Substitutions in a minibinder against a DUF4375 protein

The target was a DUF4375 domain-containing protein from Actinomycetes.

Target sequence: MTIDVWAFYEQYTESDRSSLSERERQVLAVCDFRQEVNSGGFDSYFRYFGGDTAMTAMRGLPRLLGSPWAELLGEAVALLGTPYPRDPDDRAEKLDSDDLDAMLGDLDARFYKLEASANADARLAEALNN

Starting binder sequence: MKGGVSEEKLEKVKQRNIERYGLEDADSVEFNFLPSKKKKKSVLATLTIKKGEQTYEFRLRLHL

Folding the sequences together gives this model.
Amino acid sequence: MTIDVWAFYEQYTESDRSSLSERERQVLAVCDFRQEVNSGGFDSYFRYFGGDTAMTAMRGLPRLLGSPWAELLGEAVALLGTPYPRDPDDRAEKLDSDDLDAMLGDLDARFYKLEASANADARLAEALNN
Amino acid sequence: MKGGVSEEKLEKVKQRNIERYGLEDADSVEFNFLPSKKKKKSVLATLTIKKGEQTYEFRLRLHL
């Protein structure tokens, strides 16, 4: 009856998600976002495959965690240009060529404040179980 | 190597989170890796930081 978000994410970190519901895919994309930024910042998020689901996370964040989270990710995604590069190599090229370190560092600081103040794990668990 | 991740990478991740959350004087910092039955390009971990009576947990994905 109760889904453990952490165990659910482990099952689908690198597995195909196409059979899952949109809500399930959005929760997993938010996990991709949160776990990657905690590990290596937005730089890591965009360079690795976790960044492949950024647009899915943006769609889900307003409902799942609220506007401040969605605005944060939207600002970060915008730094990589429009449209958002689907290929991690294209994202890495953009990161390297545009010298985005200072701006991403400021966005990382905003992420850490939200992460420290929001009970995101509990809110994502509620979304999966209801 | 712990959880299949080099000690150098683990120290970088630990230091990043300690600095960004202002926990430089923590009493302990520990990684706990979530086991997986499948071979993967990354591993999930929880970084647990204890300072006084406070416990902080951060969910991480670490690339192998």
């Amino acid at each position: 009856m109760t889904i453990d978000v952490w165990a659910f994410y482990e099952q689908y970190t690198e597995s195909d998600r196409s059979s899952l519901s949109e809500r399930e895919r959005q929760v997993l994309a938010v996990c991709d976002f949160r776990q990657e930024v905690n590990s290596g910042g937005f730089d890591s998020y965009f360079r690795y495959f976790g960044g492949d689901t950024a647009m899915t996370a943006m769609r889900g964040l307003p409902r799942l965690l609220g506007s401040p989270w969605a605005e944060l990710l939207g600002e970060a995604v915008a730094l990589l240009g429009t449209p958002y590069p689907r290929d991690p190599d294209d994202r890495a090229e953009k990161l390297d060529s545009d010298d985005l370190d200072a701006m991403l560092g400021d966005l990382d600081a905003r992420f850490y404040k939200l992460e420290a103040s929001a009970n995101a794990d509990a809110r994502l668990a509620e979304a999966l179980n209801n | 190597m712990k959880g299949g991740v080099s000690e150098e990478k683990l120290e970088k991740v630990k230091q990043r989170n300690i600095e960004r959350y202002g926990l430089e004087d923590a009493d302990s910092v520990e990684f706990n890796f979530l086991p997986s039955k499948k071979k993967k390009k990354s591993v999930l971990a929880t970084l647990t930081i204890k300072k006084g009576e406070q416990t902080y947990e951060f969910r991480l994905r670490l690339h192998l």

All structures and effects reported here came from computed predictions of the interface, not from measurement.

1. The first design changed two binder loop residues, serine 36 to alanine and lysine 40 to tyrosine. Both had bonded to target Glu10, and the lysine also contacted Thr13 and Glu14. The design scored level with the starting binder, which remained the parent. Ala36 made no steady contact, while Tyr40 lay against target Glu14 and Phe49, perhaps offsetting the lost polar bonds.

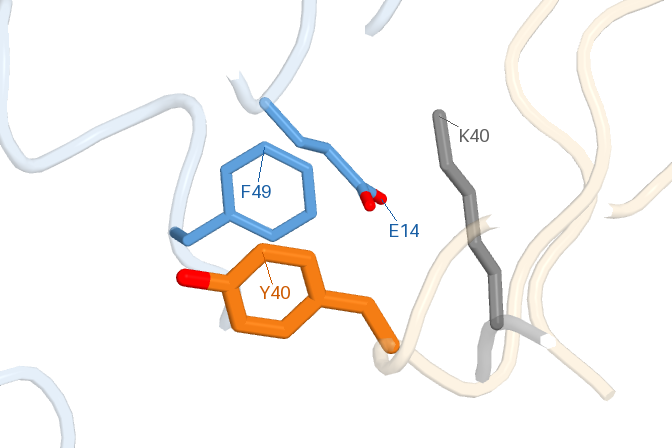
Lysine 40 to tyrosine near target Glu14 and Phe49, with the old side chain gray, the new one orange and target residues blue. Only one of the repeated predictions is pictured each time, with dashes for its possible hydrogen bonds; some don't hold up in repeat predictions, and the text doesn't count them.

2. Arginine 20 was changed to serine and lysine 40 to leucine. From the binder's helix, Arg20 had formed a salt bridge with target Asp108 and a hydrogen bond to Tyr112; Lys40 had contacted target Glu10, Thr13 and Glu14. The predicted gain was large, and this design became the parent. Ser20 rested on target Tyr112 and Leu40 on target Glu14, while binder Tyr21 and Leu60 gained packing against target Glu115 and Ser39, respectively. Shorter side chains may have let the binder settle closer, though neither substitution was tested alone.

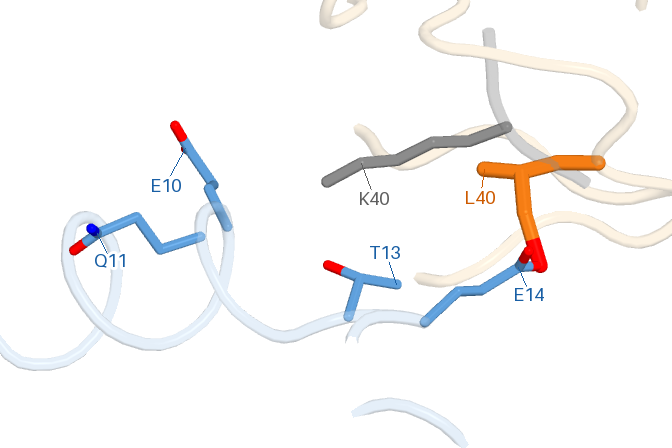
Lysine 40 to leucine, with target Glu10, Gln11, Thr13 and Glu14.

3. This design combined arginine 16 to alanine, serine 20 to asparagine and arginine 61 to phenylalanine. Arg16 had contacted target Gly40, Asp108 and Tyr112, sharing the last with binder Ser20. Arg61, on the third strand, had formed salt bridges with target Asp32 and Glu36 and a hydrogen bond to Tyr9. Predicted affinity decreased sharply. Asn20 bonded to target Tyr112, but Ala16 lost contact, and Phe61 packed without the arginine's side-chain bonds. Leaving the target's acidic groups unpaired probably contributed.

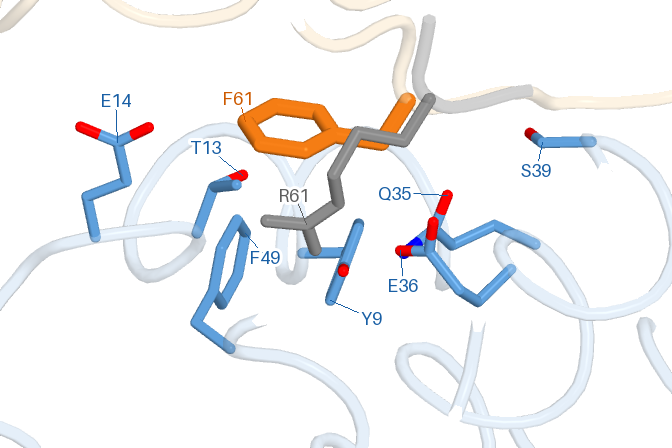
Arginine 61 to phenylalanine, with target Tyr9, Gln35, Glu36 and Phe49.

4. Three helix residues changed: valine 13 to leucine, serine 20 to aspartate and tyrosine 21 to valine. Val13 had grazed target Ser39, and Ser20 had touched target Tyr112. Tyr21 had hydrogen-bonded to target Asn38 while lying against Tyr112, Glu115 and Ala116. The design scored far below the parent and could not be placed reliably on the target. Valine offers neither tyrosine's ring nor its hydroxyl, one plausible cause.

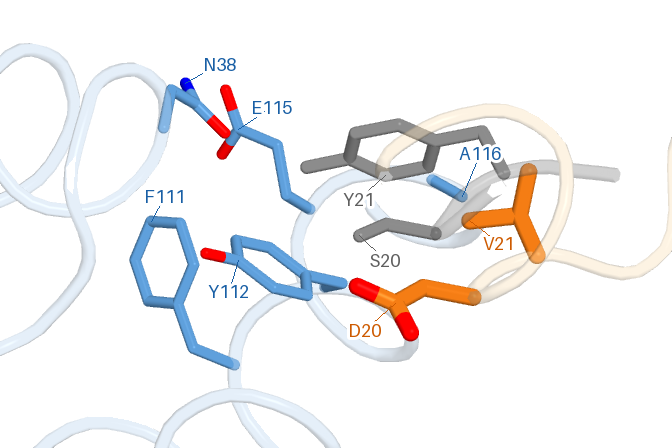
Tyrosine 21 to valine and serine 20 to aspartate, near target Asn38 and Tyr112.

5. Leucines 40 and 44 were changed to phenylalanine, and leucine 60 to glutamate. On the target, the first had touched Glu14, the second had brushed Glu10, Thr13 and Gln35, and the third had covered Asn38 and Ser39. The calculation strongly disfavored the design, giving no dependable binding mode. Crowding by the rings or partial burial of the new charge could have been responsible.

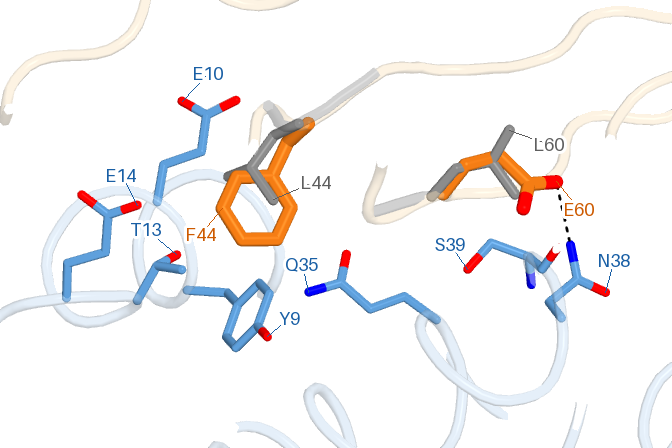
Leucine 60 to glutamate and leucine 44 to phenylalanine, with target Glu10, Thr13, Asn38 and Ser39.

6. The next substitutions were asparagine 17, leucine 34 and threonine 46, each to valine. Asn17 had bonded to the backbone of target Asn38, Leu34 had touched target Glu10, and Thr46 had no steady target partner. Predicted affinity increased, and all three were carried forward in the new parent. The valines added no contacts, but binder Lys41 and Ser42 regained backbone hydrogen bonds to target Glu14, and the lysine again met target Phe49. The benefit may have been indirect, through the binder's own conformation.

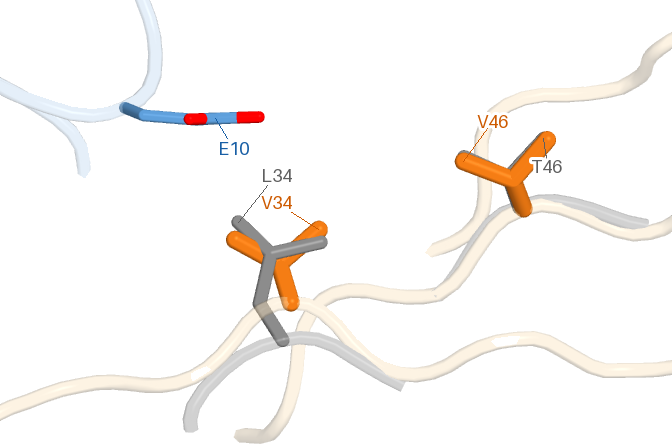
Leucine 34 to valine and threonine 46 to valine, with target Glu10.

7. Arginine 16 to lysine was paired with arginine 59 to glutamine. Arg16 had touched target Gly40 and bonded to Tyr112; Arg59 had lain against target Trp6 and formed a salt bridge with Glu10. A large predicted loss followed, leaving the binder's position uncertain. One or both sites may depend on arginine's flat, charged guanidinium group.

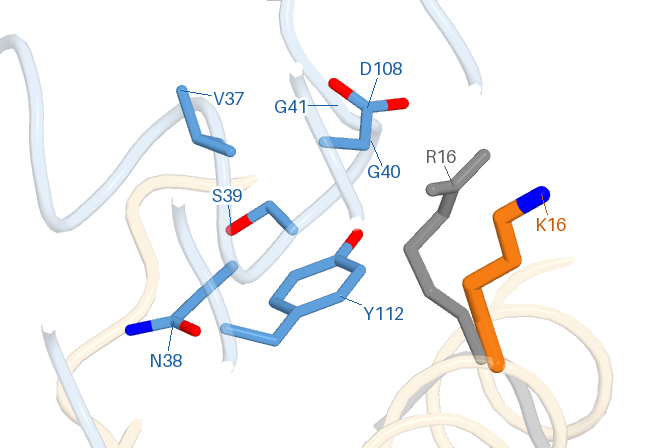
Arginine 16 to lysine, with target Gly40, Asp108 and Tyr112.

8. This design changed valine 34 to tyrosine, arginine 61 to lysine and histidine 63 to leucine. Val34 had touched target Glu10, Arg61 had bridged target Asp32 and Glu36, and His63 had bonded to target Glu36 beside Tyr48 and Phe49. It scored far below the parent. Although Tyr34 reached target Trp6, Lys61 made no salt bridge and Leu63 retained only target Tyr48. Losing both partners of target Glu36 was a likely cost.

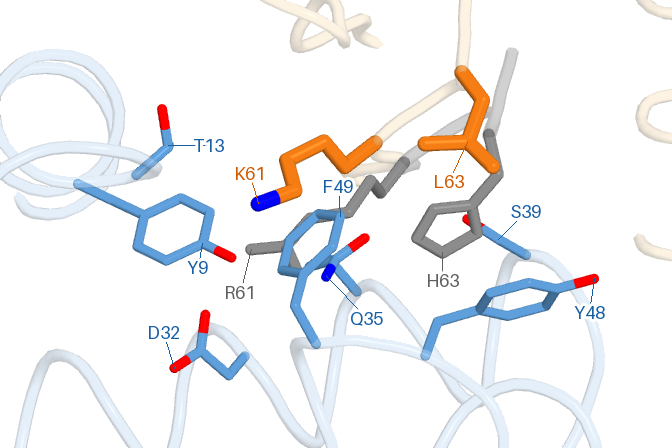
Arginine 61 to lysine and histidine 63 to leucine, with target Asp32, Gln35 and Tyr48.

9. Valine 34 to leucine accompanied arginine 59 to glutamate and arginine 61 to tyrosine. Val34 and Arg59 had both contacted target Glu10, while Arg61 had paired with target Asp32 and Glu36. Predicted affinity decreased greatly, and no trustworthy complex emerged. Removing two positive charges and adding a negative one probably suited this acidic surface poorly.

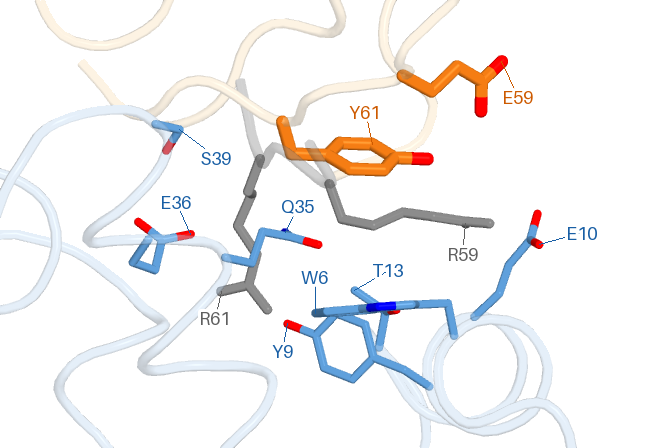
Arginine 61 to tyrosine and arginine 59 to glutamate, near target Trp6, Glu10 and Glu36.

10. Two strand neighbors changed, leucine 60 to isoleucine and arginine 61 to glutamine. Leu60 had covered target Asn38 and Ser39, and Arg61 had bonded to target Tyr9, Asp32 and Glu36. The pair was strongly disfavored by the calculation. Ile60 kept the leucine's contacts, whereas Gln61 hydrogen-bonded to target Gln35 and made no salt bridges, suggesting that the missing charge mattered more.

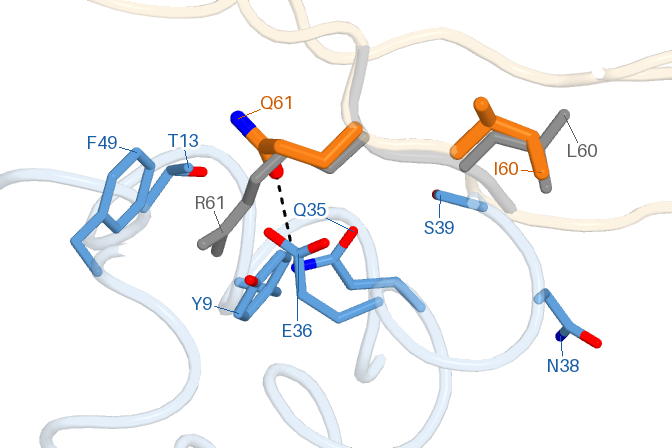
Arginine 61 to glutamine and leucine 60 to isoleucine, with target Gln35, Glu36, Asn38 and Ser39.

11. Leucine 44 was changed to valine and arginine 61 to aspartate. From the second strand, Leu44 had rested on target Tyr9, Glu10 and Thr13; Arg61 had paired with target Asp32 and Glu36. The predicted loss was large. Val44 scarcely reached the target, and Asp61 sat close to target Glu36, where repulsion presumably replaced attraction.

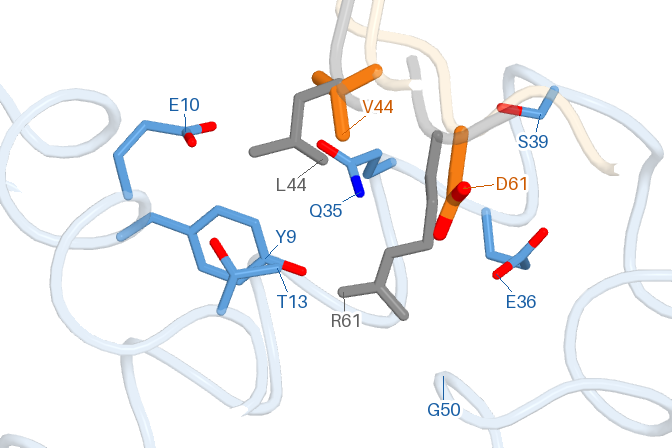
Arginine 61 to aspartate and leucine 44 to valine, with target Tyr9, Glu10 and Glu36.

12. The substitutions here were tyrosine 21 to histidine, arginine 59 to methionine and leucine 60 to histidine. Tyr21 and Leu60 had both contacted target Asn38, and Arg59 had engaged target Trp6 and Glu10. The design scored far below the parent, without a reliable placement. Poorer packing around target Asn38 and loss of the salt bridge were both possible causes.

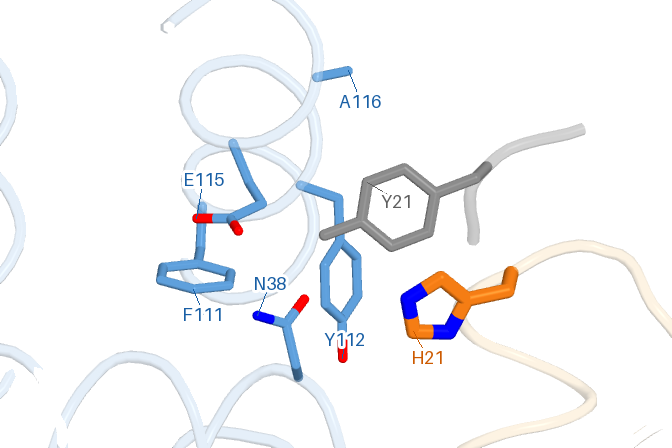
Tyrosine 21 to histidine, with target Asn38, Tyr112, Glu115 and Ala116.

13. This design carried leucine 40 to lysine, phenylalanine 58 to serine and arginine 61 to phenylalanine. On the target, the leucine had touched Glu14, the phenylalanine had grazed Asn38, and the arginine had bridged Asp32 and Glu36. Predicted affinity decreased steeply. The binder shifted, placing Phe61 against target Val5, Trp6, Tyr9, Cys31 and Gln35, while Lys40 and Ser58 made no lasting contact. The arginine may have helped fix the binder's position.

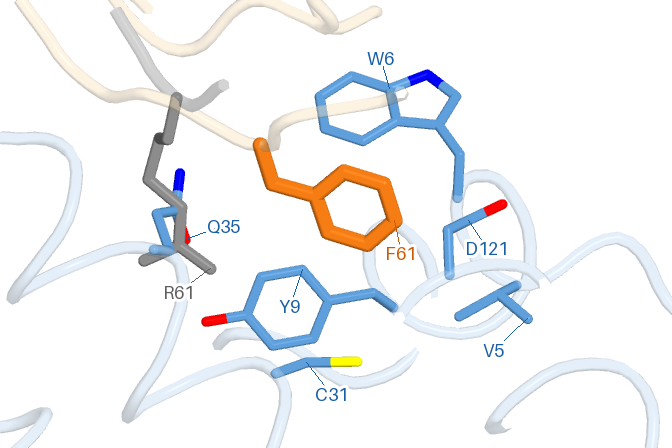
Arginine 61 to phenylalanine, with target Val5, Trp6, Tyr9 and Cys31.

14. Leucine 40 to isoleucine was combined with leucine 60 to threonine and histidine 63 to phenylalanine. The leucines had covered target Glu14, Asn38 and Ser39, and His63 had contacted target Glu36, Tyr48 and Phe49. The calculation disfavored this design by a wide margin. Phe63 kept both aromatic partners but lost the hydrogen bond to target Glu36, and Ile40 and Thr60 packed less than the leucines. Each loss may have contributed.

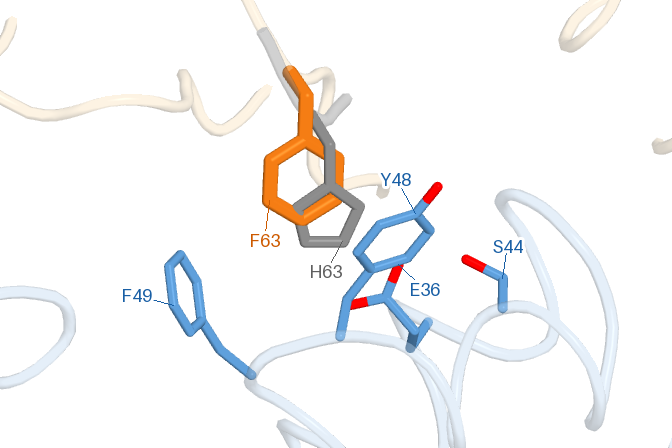
Histidine 63 to phenylalanine, with target Glu36, Tyr48 and Phe49.

15. The next design changed lysine 41 to leucine, leucine 44 to valine and phenylalanine 58 to asparagine. Lys41 had contacted target Glu14 and Phe49, Leu44 had covered target Tyr9, Glu10 and Thr13, and Phe58 had brushed target Asn38. There was a large predicted loss and no well-defined complex. Valine may have been too short, or Phe58 may have supported the binder's fold.

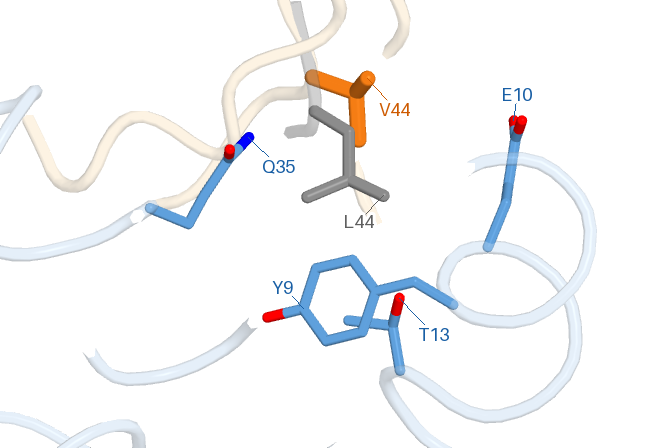
Leucine 44 to valine, with target Tyr9, Glu10 and Thr13.

16. Leucine 40 was changed to isoleucine and phenylalanine 58 to methionine. The former had rested on target Glu14, and the latter had only skimmed target Asn38. The design scored far below the parent, and its placement was unresolved. These modest contacts did not explain so large an effect.

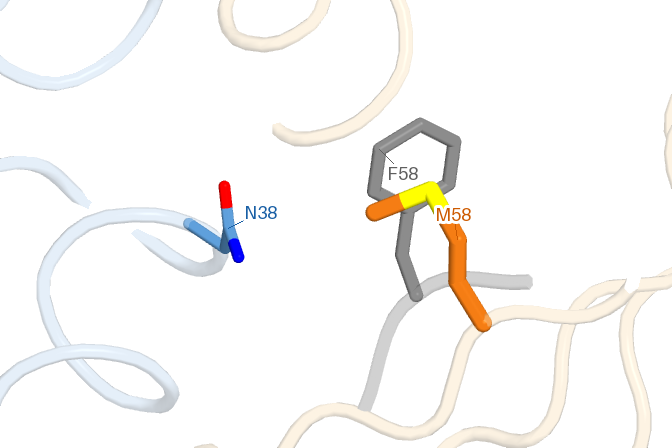
Phenylalanine 58 to methionine, beside target Asn38.

17. Lysine 41 to leucine was paired with arginine 61 to lysine. Lys41 had touched target Phe49 and bonded through its backbone to target Glu14; Arg61 had bonded to target Tyr9, Asp32 and Glu36. Predicted affinity decreased, though less than in design 8. Leu41 preserved both contacts, and Lys61 bonded to target Tyr9 and Asp32 but lost the Glu36 salt bridge and Phe49 packing. A single amino group apparently could not span both acids.

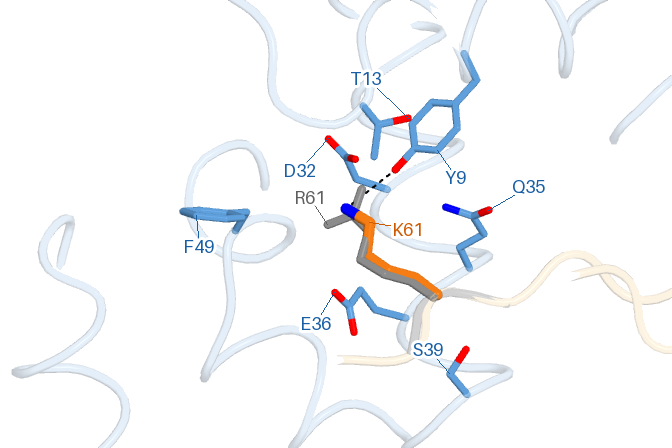
Arginine 61 to lysine, with target Tyr9, Asp32 and Glu36.

18. Tyrosine 21 was changed to aspartate, and lysines 38 and 41 to tyrosine. Tyr21 had contacted target Asn38, Tyr112, Glu115 and Ala116, Lys38 had grazed target Ser15, and Lys41 had met target Glu14 and Phe49. The calculation strongly disfavored the design and gave no credible arrangement. Exchanging the ring for a negative charge near target Glu115 was a plausible cause.

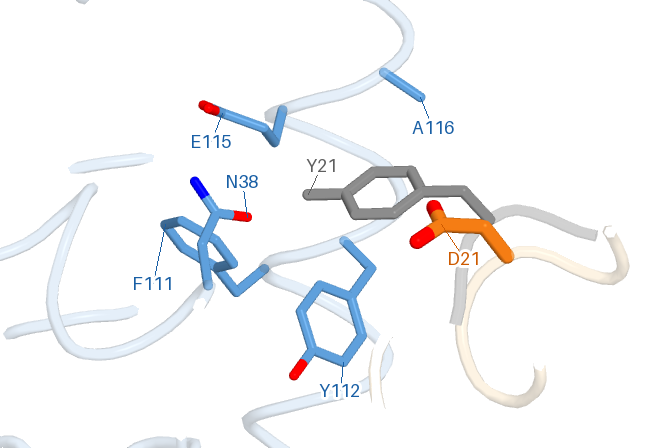
Tyrosine 21 to aspartate, with target Asn38, Tyr112 and Glu115.

19. Arginine 59 to tyrosine was combined with histidine 63 to isoleucine. Arg59 had engaged target Trp6 and Glu10, and His63 had contacted target Glu36, Tyr48 and Phe49. The predicted loss was large, with the binding mode left uncertain. Each substitution removed a partner of a target glutamate, which may account for the result.

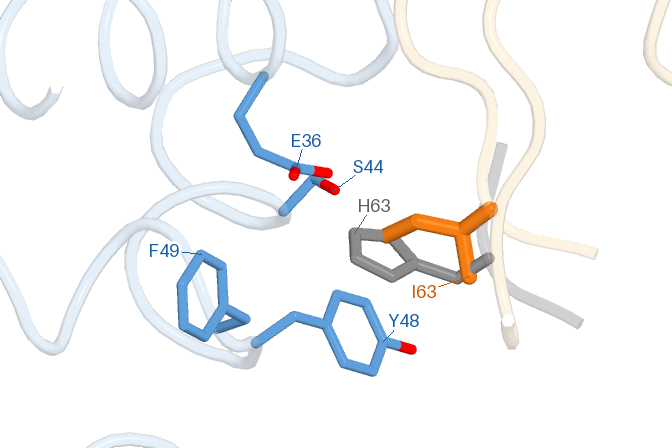
Histidine 63 to isoleucine, with target Glu36, Tyr48 and Phe49.

Design 6 was the best overall and scored far above the starting binder, with a confidently predicted interface. It carried arginine 20 to serine and lysine 40 to leucine, together with valines at positions 17, 34 and 46.

Final binder sequence: MKGGVSEEKLEKVKQRVIESYGLEDADSVEFNFVPSKKKLKSVLAVLTIKKGEQTYEFRLRLHL

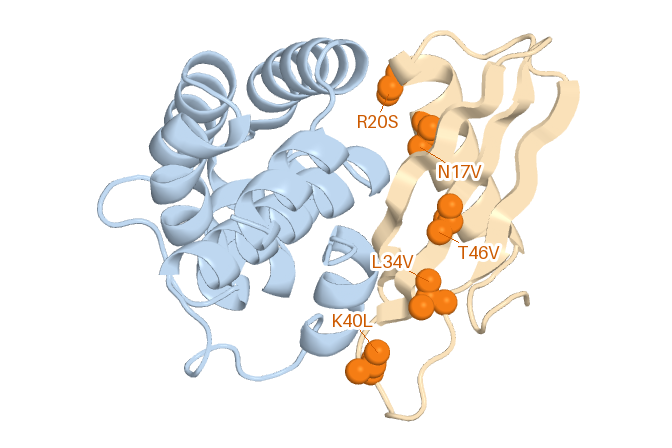
The final complex, with the target pale blue, the binder pale orange and side chains that differ from the start as orange spheres.

The predictions favored a binder whose third strand complemented the target's acidic groups. The best-supported preference was arginine at position 61, spanning target Asp32 and Glu36 and bonding to Tyr9; every design that replaced it scored below its parent. Alongside it, the favored residues were Arg59 for target Trp6 and Glu10, Leu60 for target Asn38 and Ser39, and His63, whose polar ring bonded to target Glu36 while packing against Tyr48 and Phe49.

On the binder's helix, the predictions favored Tyr21 between target Asn38 and Tyr112, accompanied by Arg16 and a small serine at position 20. Elsewhere they favored leucines at 40 and 44, a backbone at 41 and 42 positioned to bond to target Glu14, and retention of Phe58 despite its slight contact. Designs that put acidic residues at the interface, removed the arginines at 16, 59 or 61, or replaced Tyr21 or His63 were disfavored. Because substitutions were always made in groups, these preferences for individual positions remain inferences.